A nanobody against a Dehalogenimonas universal stress protein

The surface covered by this nanobody consists mainly of two helix ends and the loops that follow them, where charged side chains lie beside glycines, a tyrosine and a proline. It belongs to a nucleotide-binding universal stress protein of the UspA family, from Dehalogenimonas. All structures and binding outcomes here are predicted by computation, and none has been measured.

Target sequence: MNKFHTILVPVAGRPEDEDALEMACQLARLSGDVKVIVTNIISIDRSLPLDAEVESEIAKSEAILARFENLAKKFGYPIETNLLQARLVAPAIVDEAVEQKADAIVIGSAYKTRFGEFSLGDVVPYILQHAPCRVILNHRPASL

Starting nanobody: EVQLVESGGGLVQAGGSLRLSCVASGITISDSFLAWYRQPPGNERDWVATIFDDEPVYADSVKGRFTVSRDNAKNTLYLQMNSLEPEDTATYYCWDGLDYIWGQGTLVTVSS

Predicted starting complex, target first:
Amino acid sequence: MNKFHTILVPVAGRPEDEDALEMACQLARLSGDVKVIVTNIISIDRSLPLDAEVESEIAKSEAILARFENLAKKFGYPIETNLLQARLVAPAIVDEAVEQKADAIVIGSAYKTRFGEFSLGDVVPYILQHAPCRVILNHRPASL
Amino acid sequence: EVQLVESGGGLVQAGGSLRLSCVASGITISDSFLAWYRQPPGNERDWVATIFDDEPVYADSVKGRFTVSRDNAKNTLYLQMNSLEPEDTATYYCWDGLDYIWGQGTLVTVSS
């Protein structure tokens, strides 16, 4: 039941991503045999080569990943970080889960609306539909 | 090659204290995530405490009773266990989270 070996945590630097990391570290820490991979995806515009190195975007991604390394210290579990470039964020997360042989994706979401109705945005539903493994959604409800 | 060797386990009465040691070789412990885990008889391993950069994190069940610390000069991790309860009976393991290396374990038995 609780036999995770590799957990993927996609992050964009939002507060709900920190909640997702905390959950992933708590799950991993139960056994100590679990690799936690924190991934940030840089979306590359089609006008650029996929391997384009946009300095400002790389710097932002590295800052996000460094902050999550520091958070992992507070949560008491080591993580691996990687920076990926892709045209589309959600398919890239699914592809990374396949590549890393992840047996869970832990993702954070927060309450938001779109056209006056509750929305999970585009990334979360895509992952839920296409993930090659279990998805654990840590949803931050409306704080009102 | 990373090696972790625990010592200090034994039989102790409830309410007593015990100090476990884990001597590391092949790593510099100041740069590692080091932890104590325990495996009660017939159960899965449970996390006890982690220390990185002299900042400890504890499981709720041991907060206020157990203290994790390290001595960098001796390359040794410690677990001071106070106010021991029968539920603390387990084999205690030292763990290095960067290399995923486990020690062989040291048995702690807490009698009522």

Residues are numbered sequentially along each chain, without an antibody numbering scheme. Each mutant is made from, and compared with, the parent sequence, meaning the best design up to that point.

1. What is F33H + E55F + V57K + D99G likely to do to binding? It is predicted to diminish it greatly. The binder's Phe33, in CDR1, rests against target Ala72, Lys73, Gly76, Tyr77 and Pro78, while its Val57 only grazes the surface and its Glu55 and Asp99 make no lasting contact. The mutant cannot be placed reliably on the target. Smaller, more polar histidine may cover that patch poorly, but any of the four mutations could contribute.

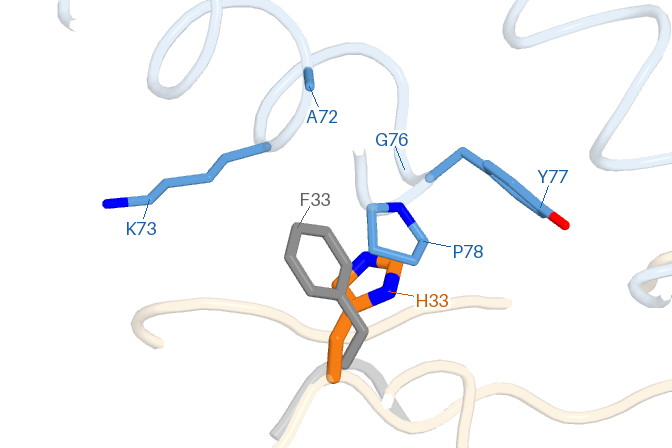
F33H is laid onto the parent's pose near target Ala72, Lys73, Gly76, Tyr77 and Pro78, with the old side chain gray, the new one orange and target residues blue. In every panel, a dashed line is a polar contact in that particular model; the text counts only contacts that most of the models share.

2. How does F33Y + Y100T affect complex formation? Complex formation is predicted to be strongly disfavoured. The binder's Tyr33 gains a hydrogen bond to the backbone of target Lys73 but leaves Ala72. In CDR3, Tyr100 lies against target Asp33 and Val34 and hydrogen-bonds to the Val34 backbone, whereas threonine reaches only Asp33. The binder's Trp95 also loses its bond to target Gly32 and its contact with Pro78. These losses plausibly outweigh the new bond.

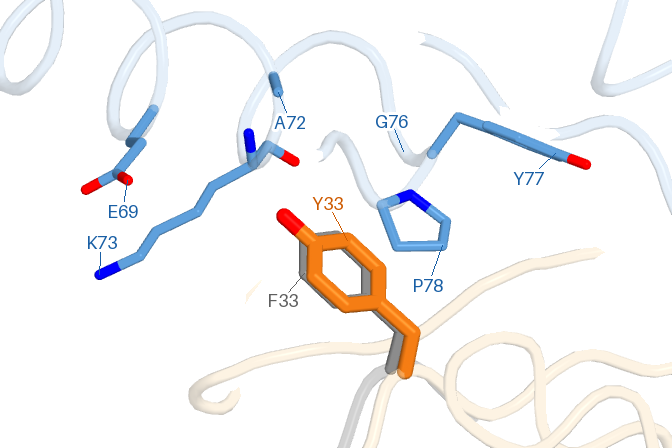
F33Y is shown with target Glu69, Ala72, Lys73, Gly76, Tyr77 and Pro78.

3. What happens to binding if we go with F33R + E55F + V57K + L98R? Predicted binding gets much weaker, and no dependable complex emerges. The binder trades its well-packed Phe33 ring for a flexible, charged chain, while the other positions have little or no contact to lose. Every mutation also makes the binder more positive, which may be unwelcome near target Lys73 and Lys74.

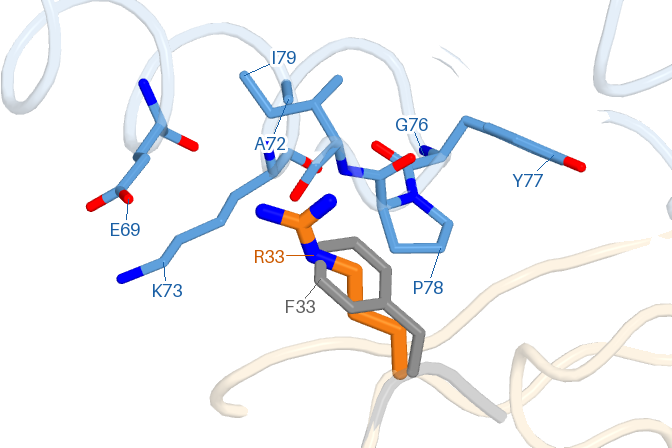
F33R is laid onto the parent's pose beside target residues including Lys73, Gly76, Tyr77 and Pro78.

4. Is G97V + Y100H good or bad for binding? It is predicted to be very bad. In the parent's CDR3, Gly97 brushes target Pro78, and Tyr100 meets target Asp33 and Val34. Valine may crowd the loop or restrict its shape, and histidine may replace tyrosine poorly, but the mutant's placement is too uncertain to tell.

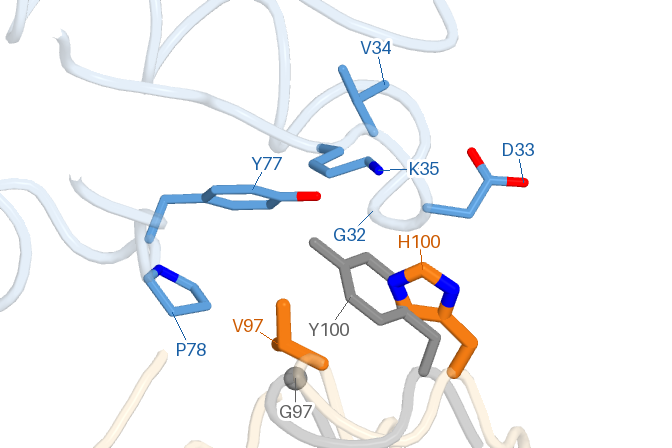
G97V and Y100H appear with target Gly32 to Lys35, Tyr77 and Pro78.

5. How would binding shift if the binder took on F33Y + V57L + G97W + L98I? It is expected to weaken sharply, with no trustworthy arrangement of the two proteins. The mutations at binder positions 57 and 98 are conservative, but tryptophan adds great bulk near target Pro78, and Tyr33 adds a hydroxyl to a closely packed ring. Both mutants carrying F33Y fare badly, though neither isolates it.

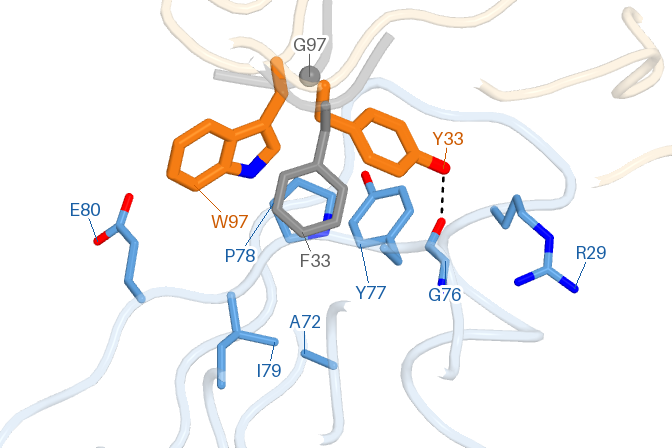
F33Y and G97W are shown with target Arg29, Ala72 and Gly76 to Glu80.

6. What is F33W + F52Q likely to do to binding? Likely nothing, according to the prediction. The binder's Trp33 covers the same target residues as phenylalanine. In CDR2, Gln52 only skims target Lys73, which Phe52 leans on, while the binder's Asp53 gains a salt bridge to that lysine. Loss and gain may cancel, and the starting design remains the parent sequence.

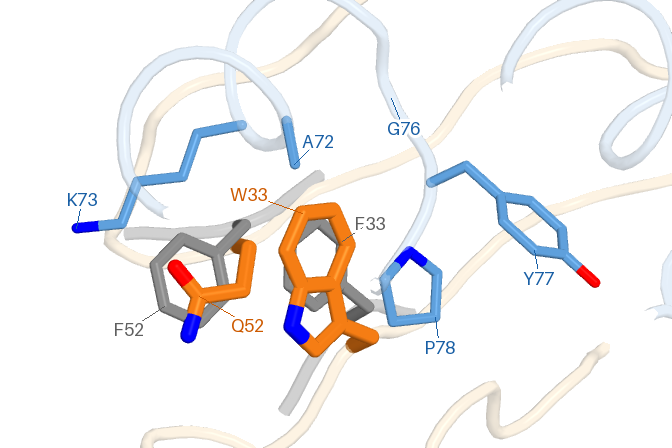
F33W and F52Q appear beside target Ala72, Lys73, Gly76, Tyr77 and Pro78.

7. What do you predict for complex formation with F52Y + P56I? It is predicted to be favoured. The binder's Tyr52 lies against target Lys73 as phenylalanine does, and position 56 makes no stable contact before or after. The gains come from their CDR2 neighbours: Asp53 forms a salt bridge with target Lys73, and Glu55 settles against it. Removing proline may let the loop adjust, although either mutation could be responsible. This mutant becomes the parent sequence.

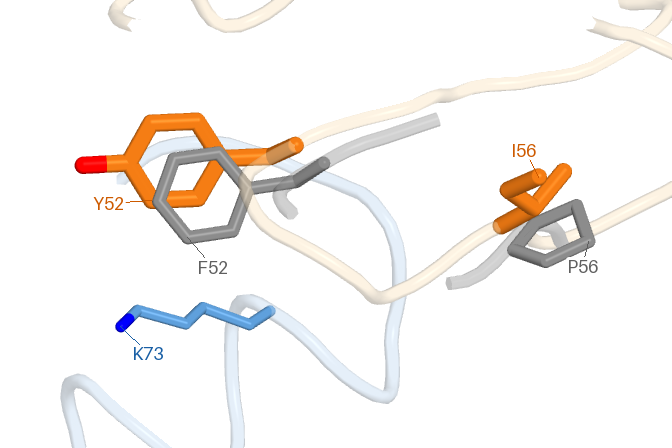
F52Y and P56I are shown with target Lys73.

8. What happens to binding if we go with Y52S? Modelled binding improves. Serine still touches target Lys73, and the binder's Asp53 now nestles against that lysine in addition to pairing with its charge. This single mutation indicates that position 52 needs no ring, perhaps because a small side chain lets its neighbour approach more closely. Ser52 is carried forward into the parent sequence.

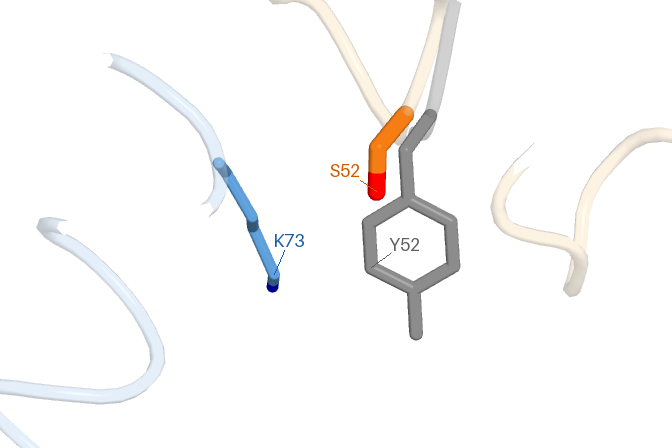
Y52S is shown beside target Lys73.

9. Is E55F + D99S good or bad for binding? It is predicted to be neither. The binder's Phe55 rests against target Lys73 and Lys74 just as glutamate does, and position 99 still has no steady partner. A hydrogen bond from framework Arg45 to the backbone of target Ser31 disappears with no evident net cost. Glutamate's charge seems to contribute little here, and neither mutation is kept.

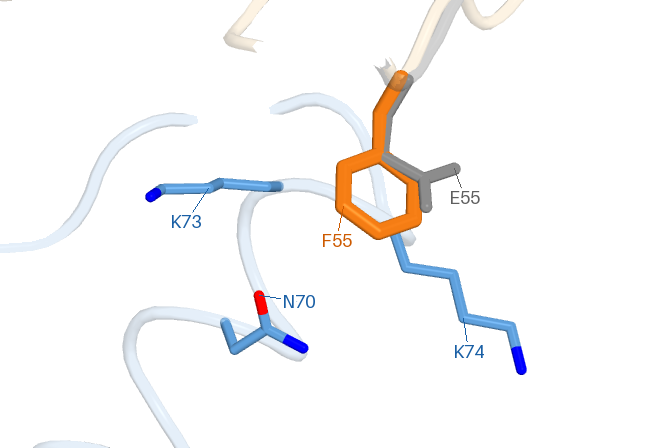
E55F appears with target Asn70, Lys73 and Lys74.

10. How would binding shift if the binder took on F33W + S52Q? It is expected to weaken. The binder's Trp33 keeps the ring's contacts and adds target Ala72, but Gln52 hardly reaches target Lys73, and Asp53 loses its close packing there. The binder's Trp95 and Trp102 also shift contacts from target Asp33 to Gly32. The same residues at 33 and 52 are neutral in mutant 6, so the difference plausibly lies in giving up the helpful serine.

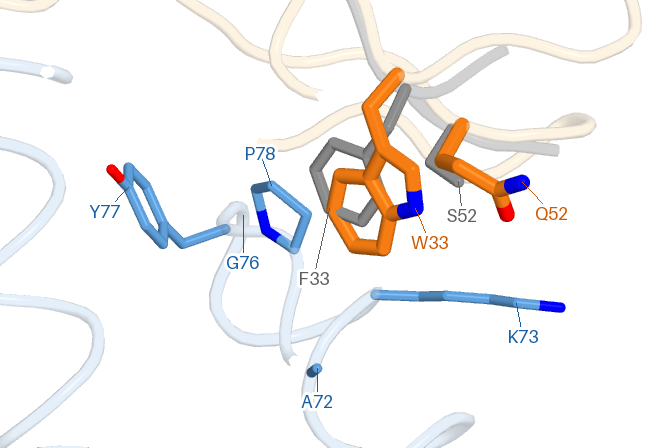
F33W and S52Q are shown with target Ala72, Lys73, Gly76, Tyr77 and Pro78.

11. What is F33S + T50R + D53P + Y100A likely to do to binding? It is predicted to diminish it severely, leaving no credible docked structure. The binder loses the rings of Phe33 and Tyr100, along with the acid that pairs with target Lys73. Long arginine also replaces CDR2's Thr50, which hydrogen-bonds to the backbone of target Gly76. With so much disturbed, no one mutation can be blamed.

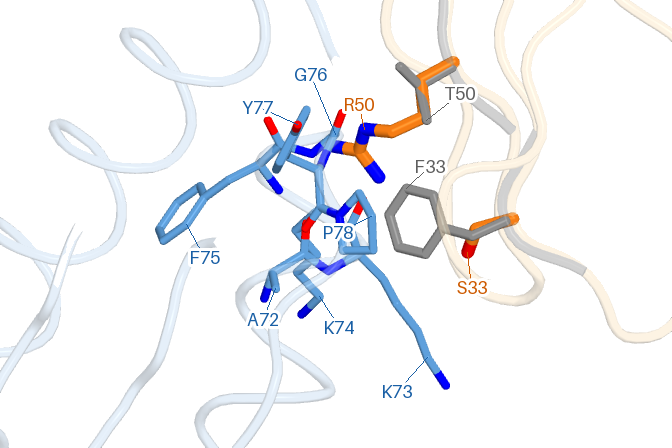
F33S and T50R are laid onto the parent's pose beside target Ala72 to Pro78.

12. What is the outcome of T50S for complex formation? It is predicted to leave complex formation about the same. The binder's Ser50 preserves both the contact with target Gly76 and the hydrogen bond to its backbone, suggesting that threonine's methyl group is dispensable. Elsewhere, the binder's Trp95 and Trp102 trade bonds to target Asp33 for contacts with Gly32, and its Arg45 loses the bond to target Ser31. The parent sequence retains Thr50.

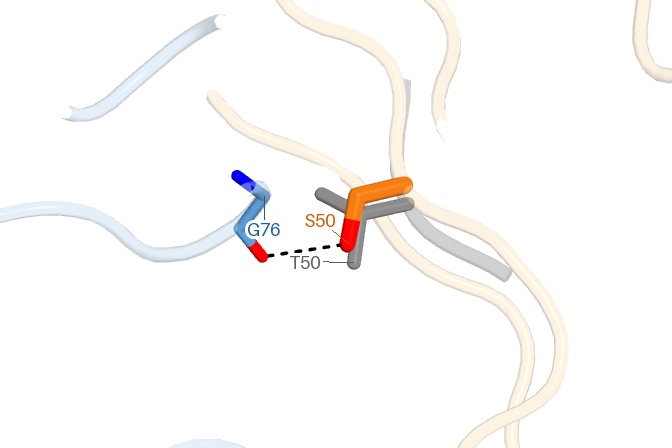
T50S is shown next to target Gly76.

13. What happens to binding if we go with F33L + T50Y + V57T + W95Y? Computed binding gets far weaker, and the mutant's position on the target is unresolved. In the parent, Phe33 and CDR3's Trp95 both press on target Tyr77 and Pro78, while Thr50 and Val57 meet target Gly76. Shrinking the first pair while adding a ring at position 50 may leave gaps in one place and crowding in another.

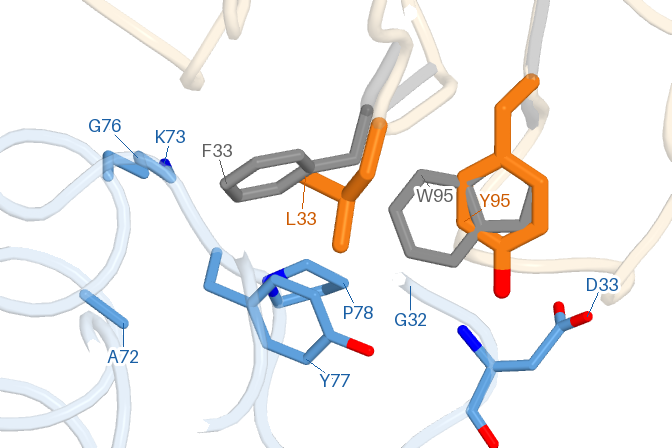
W95Y and F33L are laid onto the parent's pose near target residues including Gly32, Asp33, Tyr77 and Pro78.

14. Is F33L + D53W + W95R + G97Q good or bad for binding? It is predicted to be bad, and the nanobody is modelled in a different place. Its Leu33 now touches target Lys60 and Ile64, its Trp53 meets target Ile64 and Arg67, and its Gln97 backbone hydrogen-bonds to target Lys60. Its Arg95 finds no consistent partner. These contacts apparently fail to repay the loss of the original aromatic packing and salt bridge.

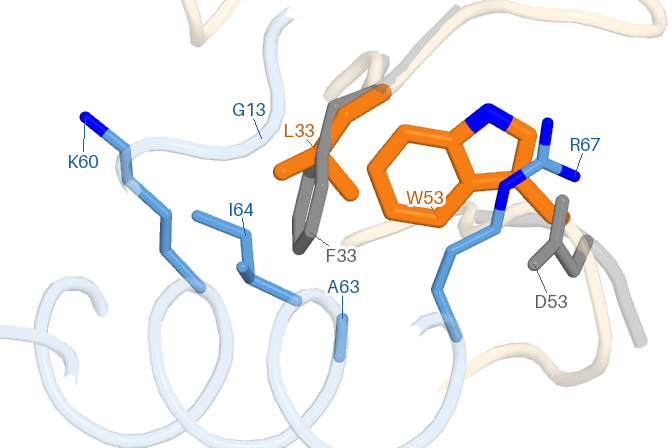
F33L and D53W are shown, with parent and mutant overlaid, near target Gly13, Lys60, Ala63, Ile64 and Arg67.

15. How would binding shift if the binder took on S30K + D54S + E55D + D99R? It is expected to strengthen. The binder's Asp55 stays against target Lys73 and Lys74 and adds a salt bridge to Lys74. Its Ser54 just brushes target Lys73, its Lys30 and Arg99 make no lasting contact, and its Asp53 loses packing while keeping its salt bridge. The shorter acid at 55 may position its charge better, but that mutation is not tested alone. All four are kept.

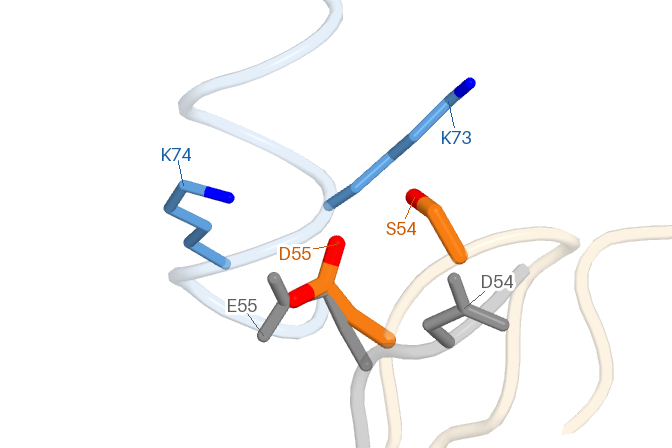
E55D and D54S appear with target Lys73 and Lys74.

Mutant 15 is the best design overall. It differs from the start by S30K + F52S + D54S + E55D + P56I + D99R and is predicted to bind far better, through a confidently modelled interface.

Final sequence: EVQLVESGGGLVQAGGSLRLSCVASGITIKDSFLAWYRQPPGNERDWVATISDSDIVYADSVKGRFTVSRDNAKNTLYLQMNSLEPEDTATYYCWDGLRYIWGQGTLVTVSS

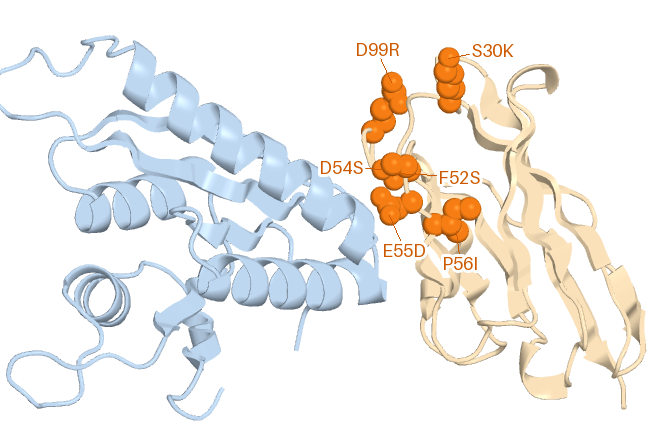
The whole final complex shows the target in pale blue and the binder in pale orange, with side chains that differ from the start as orange spheres.

Against this target, the predictions favour aromatic side chains at binder positions 33 and 95, covering target Tyr77 and Pro78. Phenylalanine and tryptophan, respectively, fill these roles, and tryptophan at 33 makes similar contacts without a demonstrated benefit. The binder's Tyr100 and Trp102 engage the loop around target Asp33, while framework Tyr37 and Trp47, never varied here, lie against target Arg29.

In CDR2, the predictions favour small hydroxyl-bearing residues: threonine or serine at 50 for the backbone of target Gly76, and serine at 52 beside target Lys73. Aspartates at binder positions 53 and 55 pair with target Lys73 and Lys74, with the binder's Val57 packing alongside. Combinations that strip the rings from 33, 95 or 100, add bulk at 50 or 97, or put lysine at 57 are predicted to bind worse and are best avoided, although none of those mutations is tested alone.